Interface swaps in an antibody Fv designed against regulator of ribonuclease activity B

The starting design was an antibody Fv modelled across helix, strand and loop surfaces of regulator of ribonuclease activity B from Pseudoalteromonas atlantica. All structures and binding effects here are a prediction model's presumably sensible estimates, and none was measured.

Target: MSTEEQAEWFEFNQETVEALIEDGSDSTKPHTIEYHFAGDDFDVLEKAAVDAFKAGFEVGDAEELMLDDGGTIFCFDAVVERLLDVDLINADTVKLLAIAQKQNVQFDGWGTYFIES

Starting design: VH: EVQLVQSGAEVKKPGASVKVSCKASGYTFTIYWMHWVRQAPGQGLEWIGGINPRNGKTYYRRKFQGRVTMTADTSTSTVYMELSSLRSEDTAVYYCARANMIRPGPGGPPAYWGQGTLVTVSS VL: DVQVTQSPSSLSASVGDRVTITCRSSQSLLYSNGRNYLSWYLHKPGKAPQLLIYDASNRASGVPDRFSGSGSGTDFTLTISSLQPEDFATYYCLQYYYIPLTFGQGTKVEIK

Computed backbone of the complex, before any changes:
Amino acid sequence: MSTEEQAEWFEFNQETVEALIEDGSDSTKPHTIEYHFAGDDFDVLEKAAVDAFKAGFEVGDAEELMLDDGGTIFCFDAVVERLLDVDLINADTVKLLAIAQKQNVQFDGWGTYFIES
Amino acid sequence: EVQLVQSGAEVKKPGASVKVSCKASGYTFTIYWMHWVRQAPGQGLEWIGGINPRNGKTYYRRKFQGRVTMTADTSTSTVYMELSSLRSEDTAVYYCARANMIRPGPGGPPAYWGQGTLVTVSS
Amino acid sequence: DVQVTQSPSSLSASVGDRVTITCRSSQSLLYSNGRNYLSWYLHKPGKAPQLLIYDASNRASGVPDRFSGSGSGTDFTLTISSLQPEDFATYYCLQYYYIPLTFGQGTKVEIK
């Protein structure tokens, strides 16, 4: 994992948080932040899920998805409640990128649901 | 306001390729997936694939794998879909559509649509 | 591929009628986060499709209150509580939990 990859994620996180707030999501309330991991080896991905749990995240069950090219991919979410604060999300991202690099799985970004004011 | 402006109608012969553009404005281009959907005459809507403009990751419906290429140019906020080895069955209106929220993978359902591009394939 | 099947294929109704359209998925669309990855669209000839409902029950911005979505898992319903003349269109459901994304075959709503 390169310093350039981390910087790109920090830029994404800044833009995403700003866009959510500008679109009117209620920045005074914690959002459920879902960080996505993917990999082609179920057992390796489960080790990453254990690491994410130890790092303080709620971890969903790994699920198998069929790609349209006939391949398979496995994924899970690491979930946390956070205010839409880029410093908090960047801190999570540093931890989760380290886990992805250690276990050789892909950190695939994050999503959240819009909270109406 | 979110706007997606597509390139103009195309008439092609069987065996040719077509490249449709979709220029985005009114939002941060790199944080939403872009879908491509088509509708052939008398048919329903058909998802072709999607692209993540930040990293170029794509997912294609299997029937198009090997014939479709989607690309993104972040400097112009434009997504392209190229379809090769055209047949008469590829005659359709082609739409780009931005997802409505931030998600990994295909990025949520299509929400904001371009005006459509008619591609006609005839001898 | 996950198949989504709409019923009916077409219907005729009068202005003011309550209209329901169903969508059945071959696999559950309910994810572990409690959301159902099912959306509904309105499509008129010569116009781009319009998102009406996402996540099974959330109305998209600017969509009138007469449109509502319900259901969970494999069975979903779009309801138009009082049909208006501008609601003459073809309606599609879409599942976006599995790749490839798949649309239903469409339901054409005709005004009597």

Numbering is sequential along each chain. Binder residues are marked VH or VL, and unmarked residues belong to the target.

VH I31, VH R54 and VH I102 covered the helical residues F12, T16 and L20, while VH P104 rested on strand residues H36, D108 and W110. VH M101, VL R35, VL Y54 and VL D55 surrounded Y113. Among the target's acidic residues, E34 formed a salt bridge with VL R35, D77 hydrogen-bonded to VL Y31, and E63 to VL Y97. The loop residue D68 met VH R61, VH R62 and VL P100, and lay near the similarly charged VL D1. This design was the first reference, the running best from which each mutant was made and against which it was judged.

The mutant combining VL N58K in CDR-L2 with VL I99P in CDR-L3 was predicted to impair binding. Originally, VL N58 only grazed Y113, and VL I99 brushed M66, L67 and D68. The mutant could not be placed reliably, so contacts did not explain the result. Proline may have distorted CDR-L3, but neither swap was tested alone.

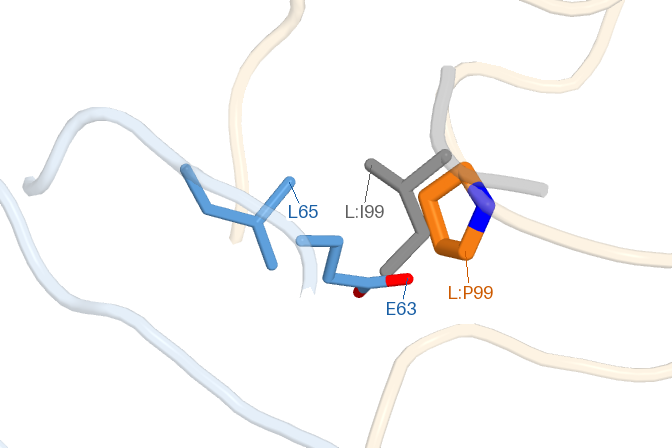
VL I99P is shown near E63 and L65, with the old binder overlaid on the new pose, the old side chain gray, the new one orange and target residues blue. These views use one predicted model apiece and draw its polar contacts as dashes; only those that persist from model to model count as bonds in the text.

VL Y97R, in CDR-L3, probably made the design less likely to bind, by the model. The tyrosine's hydrogen bond to E63 became a salt bridge, but the pose shifted. VH R62 lost its hold on D68, which met VH T58 and VH Y60 instead. The rearrangement may have cost more than the charge pair supplied.

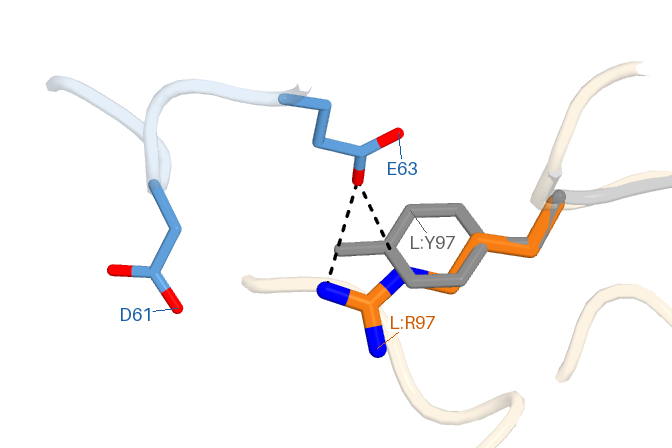
VL Y97R is shown with D61 and E63, the old binder overlaid on the new pose.

VL Y97K, at the same position, was predicted to improve binding. Lysine also replaced the hydrogen bond with a salt bridge to E63, and it additionally lay against L65. Because arginine offered the same charge, the advantage plausibly came from how the slimmer lysine fitted between the acid and the leucine. This mutant became the reference.

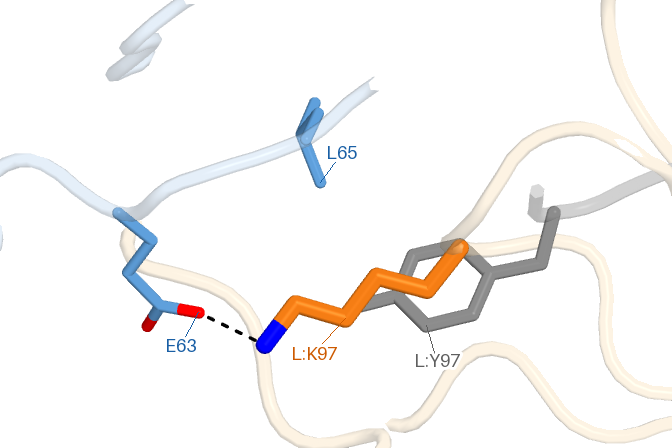
VL Y97K is shown beside E63 and L65.

Pairing VH P104Q in CDR-H3 with VL S32Y in CDR-L1 was expected to hurt binding severely. The proline had rested on H36, D108 and W110, and the serine against G60. No dependable pose emerged for the mutant, leaving the cause open. Losing a rigid ring, or forcing a large one against the target's backbone, could each have contributed.

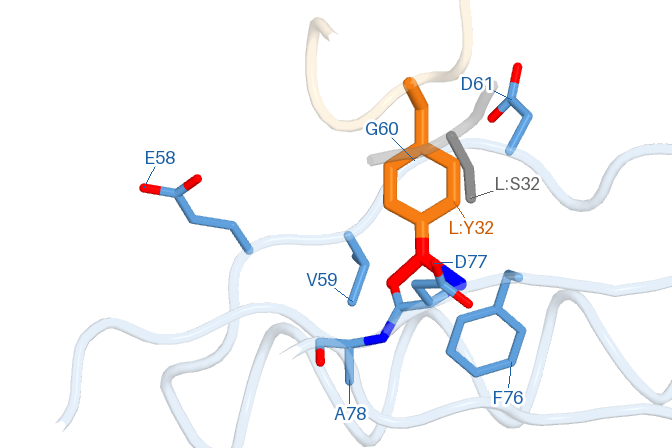
VL S32Y is shown with the stretches E58 to D61 and F76 to A78.

The framework swap VL Y54F, together with VL P100G in CDR-L3, was predicted to diminish binding. Phenylalanine preserved the contact with Y113, whereas glycine gave up the proline's contact with D68. Backbone hydrogen bonds from VL I99 and VH R62 to D68 also disappeared, although VH Y60 gained one. A more flexible CDR-L3 was a plausible cause, but the swaps were not separated.

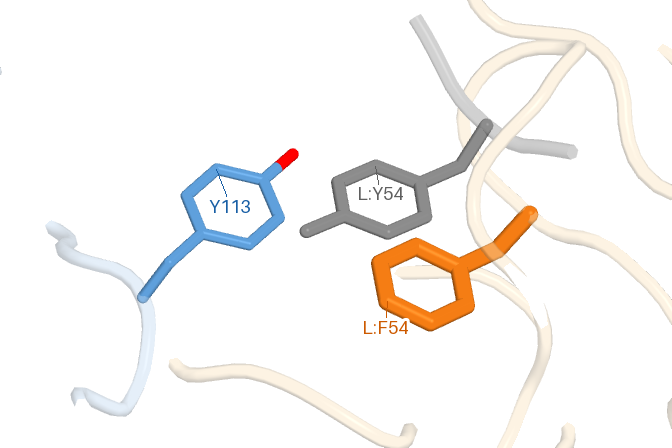
VL Y54F is shown next to Y113.

VH R54Y, in CDR-H2, left predicted binding essentially unchanged. In the reference, the arginine lay against F12 and formed a salt bridge with E15, and tyrosine kept only the F12 contact. Elsewhere, VH R103 gained a salt bridge to E34 while VL Y31 lost its hydrogen bond to D77, so gains and losses may have cancelled. The swap was not retained.

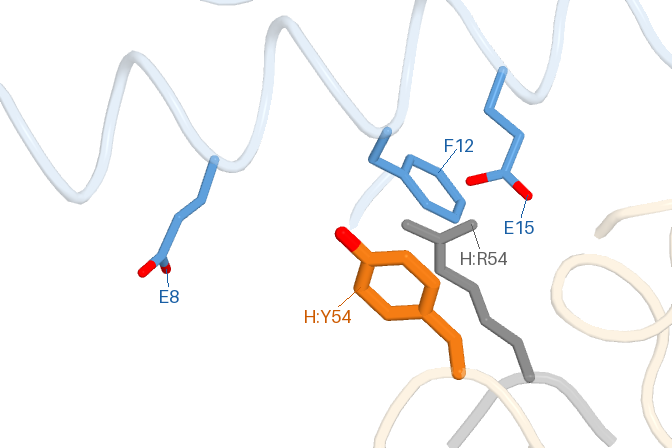
VH R54Y is shown with E8, F12 and E15.

With VH R54Y and the CDR-L1 swap VL R35K combined, the design was about as likely to bind as the reference, by the model. The tyrosine touched F12 and this time hydrogen-bonded to E15. Lysine reproduced the salt bridge to E34 and the packing against Y113, suggesting that either basic residue could serve there. The reference stayed the same.

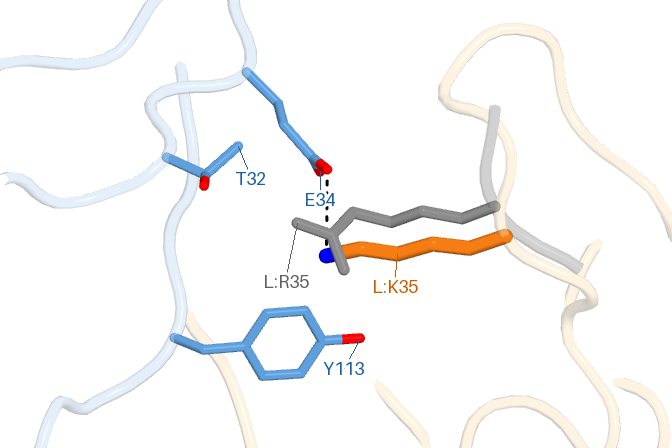
VL R35K is shown among T32, E34 and Y113.

VL N33H, also in CDR-L1, was expected to hurt binding. Asparagine had hydrogen-bonded to E34, whereas histidine bonded to E58 and leaned on E58 and V79. VL Y31 lost its hydrogen bond to D77 as VL S32 gained one, and VH P104 lost contact with D108. The larger ring apparently drew the loop into a less favorable polar network.

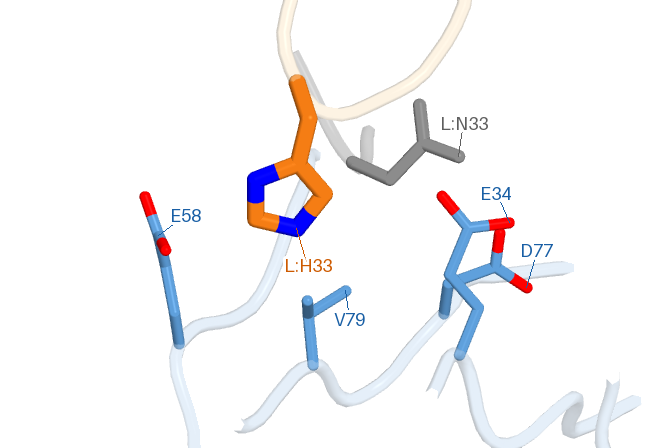
VL N33H is shown with E34, E58, D77 and V79.

The adjacent CDR-H3 swaps VH M101A and VH I102T were predicted to boost binding. Alanine still reached Y113, so that contact did not require a long side chain. Threonine gave up the isoleucine's packing on L20 and G111, kept the main-chain hydrogen bond with T112, and added a hydrogen bond to the T112 backbone. Its hydroxyl may suit this exposed backbone, although the gain could be assigned only to the pair. Both swaps entered the reference.

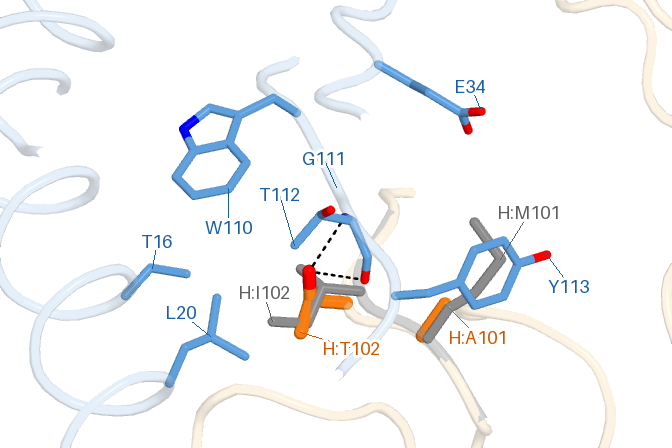
VH M101A and VH I102T are shown with T16, L20, E34 and W110 to Y113.

The CDR-L3 mutant VL Y98W was less likely to bind, by the model. Tyrosine had touched L65, and tryptophan spread across E64, L65 and M66. Meanwhile, VL N33 shifted its packing from E34 to D77. The contacts offered no clear reason for the decline, but covering more of this loop was evidently not enough.

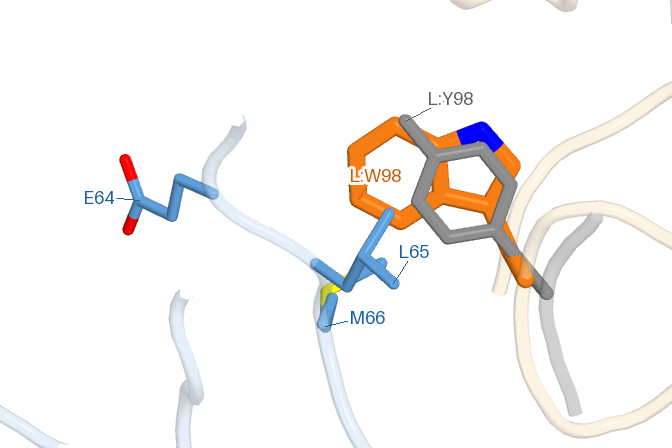
VL Y98W is shown against E64, L65 and M66.

VH R103Y in CDR-H3, combined with VL Y31R in CDR-L1, was predicted to impair binding greatly. VH R103 had hydrogen-bonded to Y113, and its replacement turned to E34, H36 and D77. VL Y31 had lain across C75, F76 and D77 with hydrogen bonds to H36 and D77, all of which arginine exchanged for a salt bridge to E63. Neighboring VL S32 also lost hydrogen bonds. Loosening CDR-L1 from the strand seemed a likely contributor, though this mutant did not isolate it.

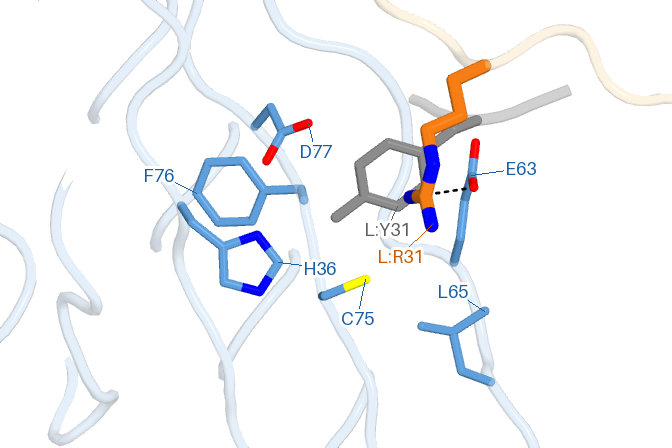
VL Y31R is shown with H36, E63, L65 and C75 to D77.

Replacing two CDR-H3 glycines, through VH G107Q and VH G108A, was expected to help binding. Neither glycine had touched the target consistently. The glutamine only skimmed L65 and the alanine made no lasting contact, but VH R103 gained a salt bridge to E34. The benefit may have been indirect, since removing glycines restricts a loop's freedom. Both swaps were carried into the new reference.

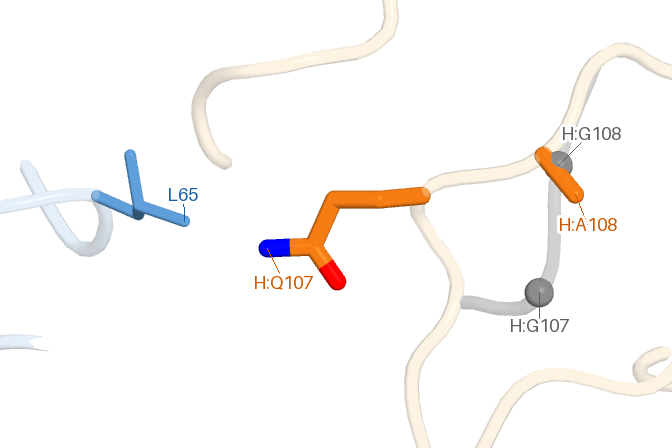
VH G107Q and VH G108A are shown with L65, the old binder overlaid on the new pose.

A mutant carrying VH R54I and VL K97W was far less likely to bind, by the model. Isoleucine stayed against F12 but could not pair with E15. Tryptophan lost the lysine's contacts with E63 and L65 and settled against D77. Because VH R54Y had lost the E15 salt bridge without evident cost, suspicion fell mainly on VL K97W, though neither swap was made alone.

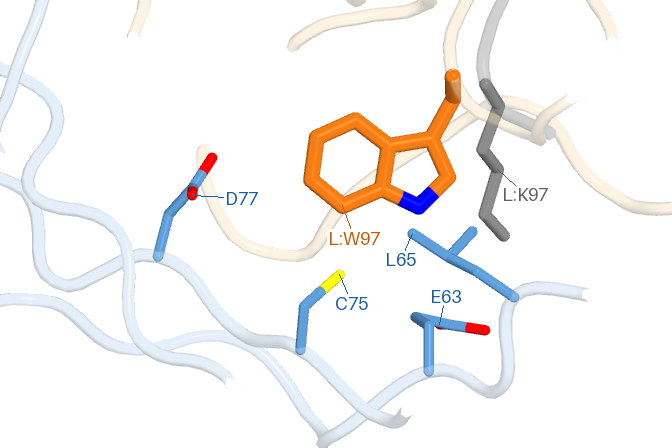
VL K97W is shown with E63, L65, C75 and D77.

VH A101L with VH T102F made little difference to predicted binding. Leucine touched T112 as well as Y113. Phenylalanine kept the main-chain bond with T112 and traded the threonine's other hydrogen bonds for packing against F12, T16, W110 and G111, while VH R103 lost its salt bridge to E34. Added nonpolar contact seemed to balance the polar losses, and the pair was not kept.

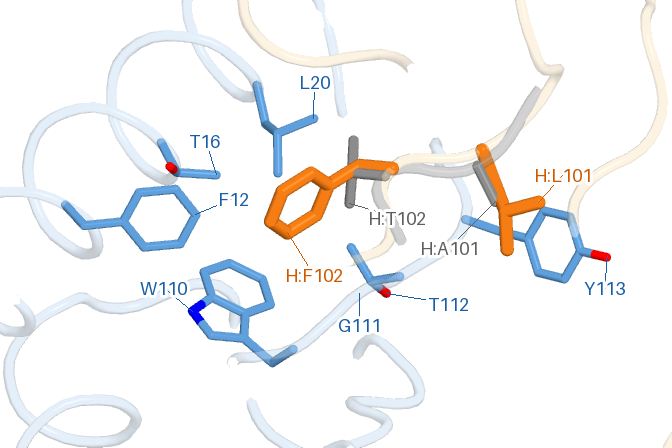
VH A101L and VH T102F are shown with F12, T16, L20 and W110 to Y113.

VL Y31K on its own was predicted to diminish binding sharply. Lysine formed a salt bridge with D77 in place of the tyrosine's hydrogen bond, but the packing along C75, F76 and D77 vanished. VL S32 also lost its bonds to the backbone of G60 and D77 and turned to E63. As with arginine at this position, charge apparently could not replace a flat ring lying on the strand.

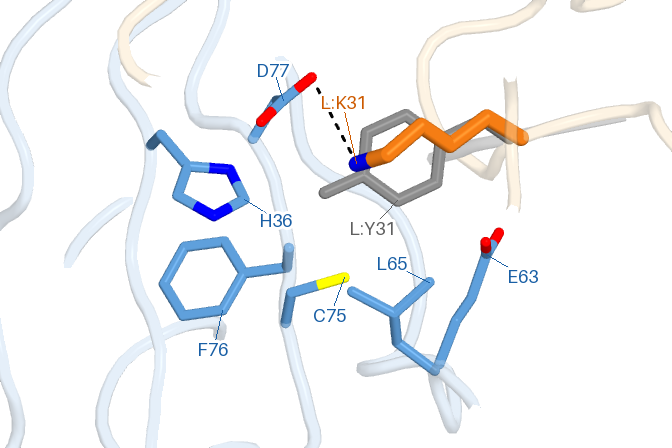
VL Y31K is shown with H36, E63, L65 and C75 to D77.

The best design overall carried VL Y97K, VH M101A, VH I102T, VH G107Q and VH G108A. By the model, it was far more likely to bind than the starting design, and its interface was predicted with confidence.

Final design: VH: EVQLVQSGAEVKKPGASVKVSCKASGYTFTIYWMHWVRQAPGQGLEWIGGINPRNGKTYYRRKFQGRVTMTADTSTSTVYMELSSLRSEDTAVYYCARANATRPGPQAPPAYWGQGTLVTVSS VL: DVQVTQSPSSLSASVGDRVTITCRSSQSLLYSNGRNYLSWYLHKPGKAPQLLIYDASNRASGVPDRFSGSGSGTDFTLTISSLQPEDFATYYCLQYKYIPLTFGQGTKVEIK

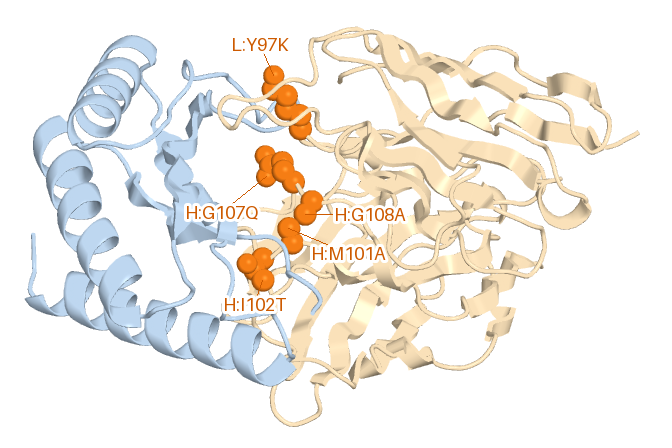
The whole final complex is shown with the target pale blue, the binder pale orange and side chains that differ from the start as orange spheres.

For this acidic surface, the predictions favored positive charge where the side chain also fitted. That meant lysine at VL 97 between E63 and L65, and arginine or lysine at VL 35 between E34 and Y113. The strands were best served by tyrosine at VL 31, followed by the small polar VL S32 and VL N33. In CDR-H3, the favored arrangement had VH 102 bonded to the T112 backbone, VH R103 reaching E34 and Y113, and VH P104 against H36 and W110. Alanine and threonine at VH 101 and VH 102 did about as well as leucine and phenylalanine, while glutamine and alanine at VH 107 and VH 108 were preferred to two glycines. VH 54 accepted arginine or tyrosine against F12.

The predictions argued against exchanging the VL Y31 ring for a positive charge, against histidine at VL 33 or tryptophan at VL 98, and probably against arginine at VL 97. With less certainty, because the swaps came in pairs, they also discouraged bulky rings at VL 32, tryptophan at VL 97, a new proline at VL 99, and removal of the prolines at VH 104 and VL 100.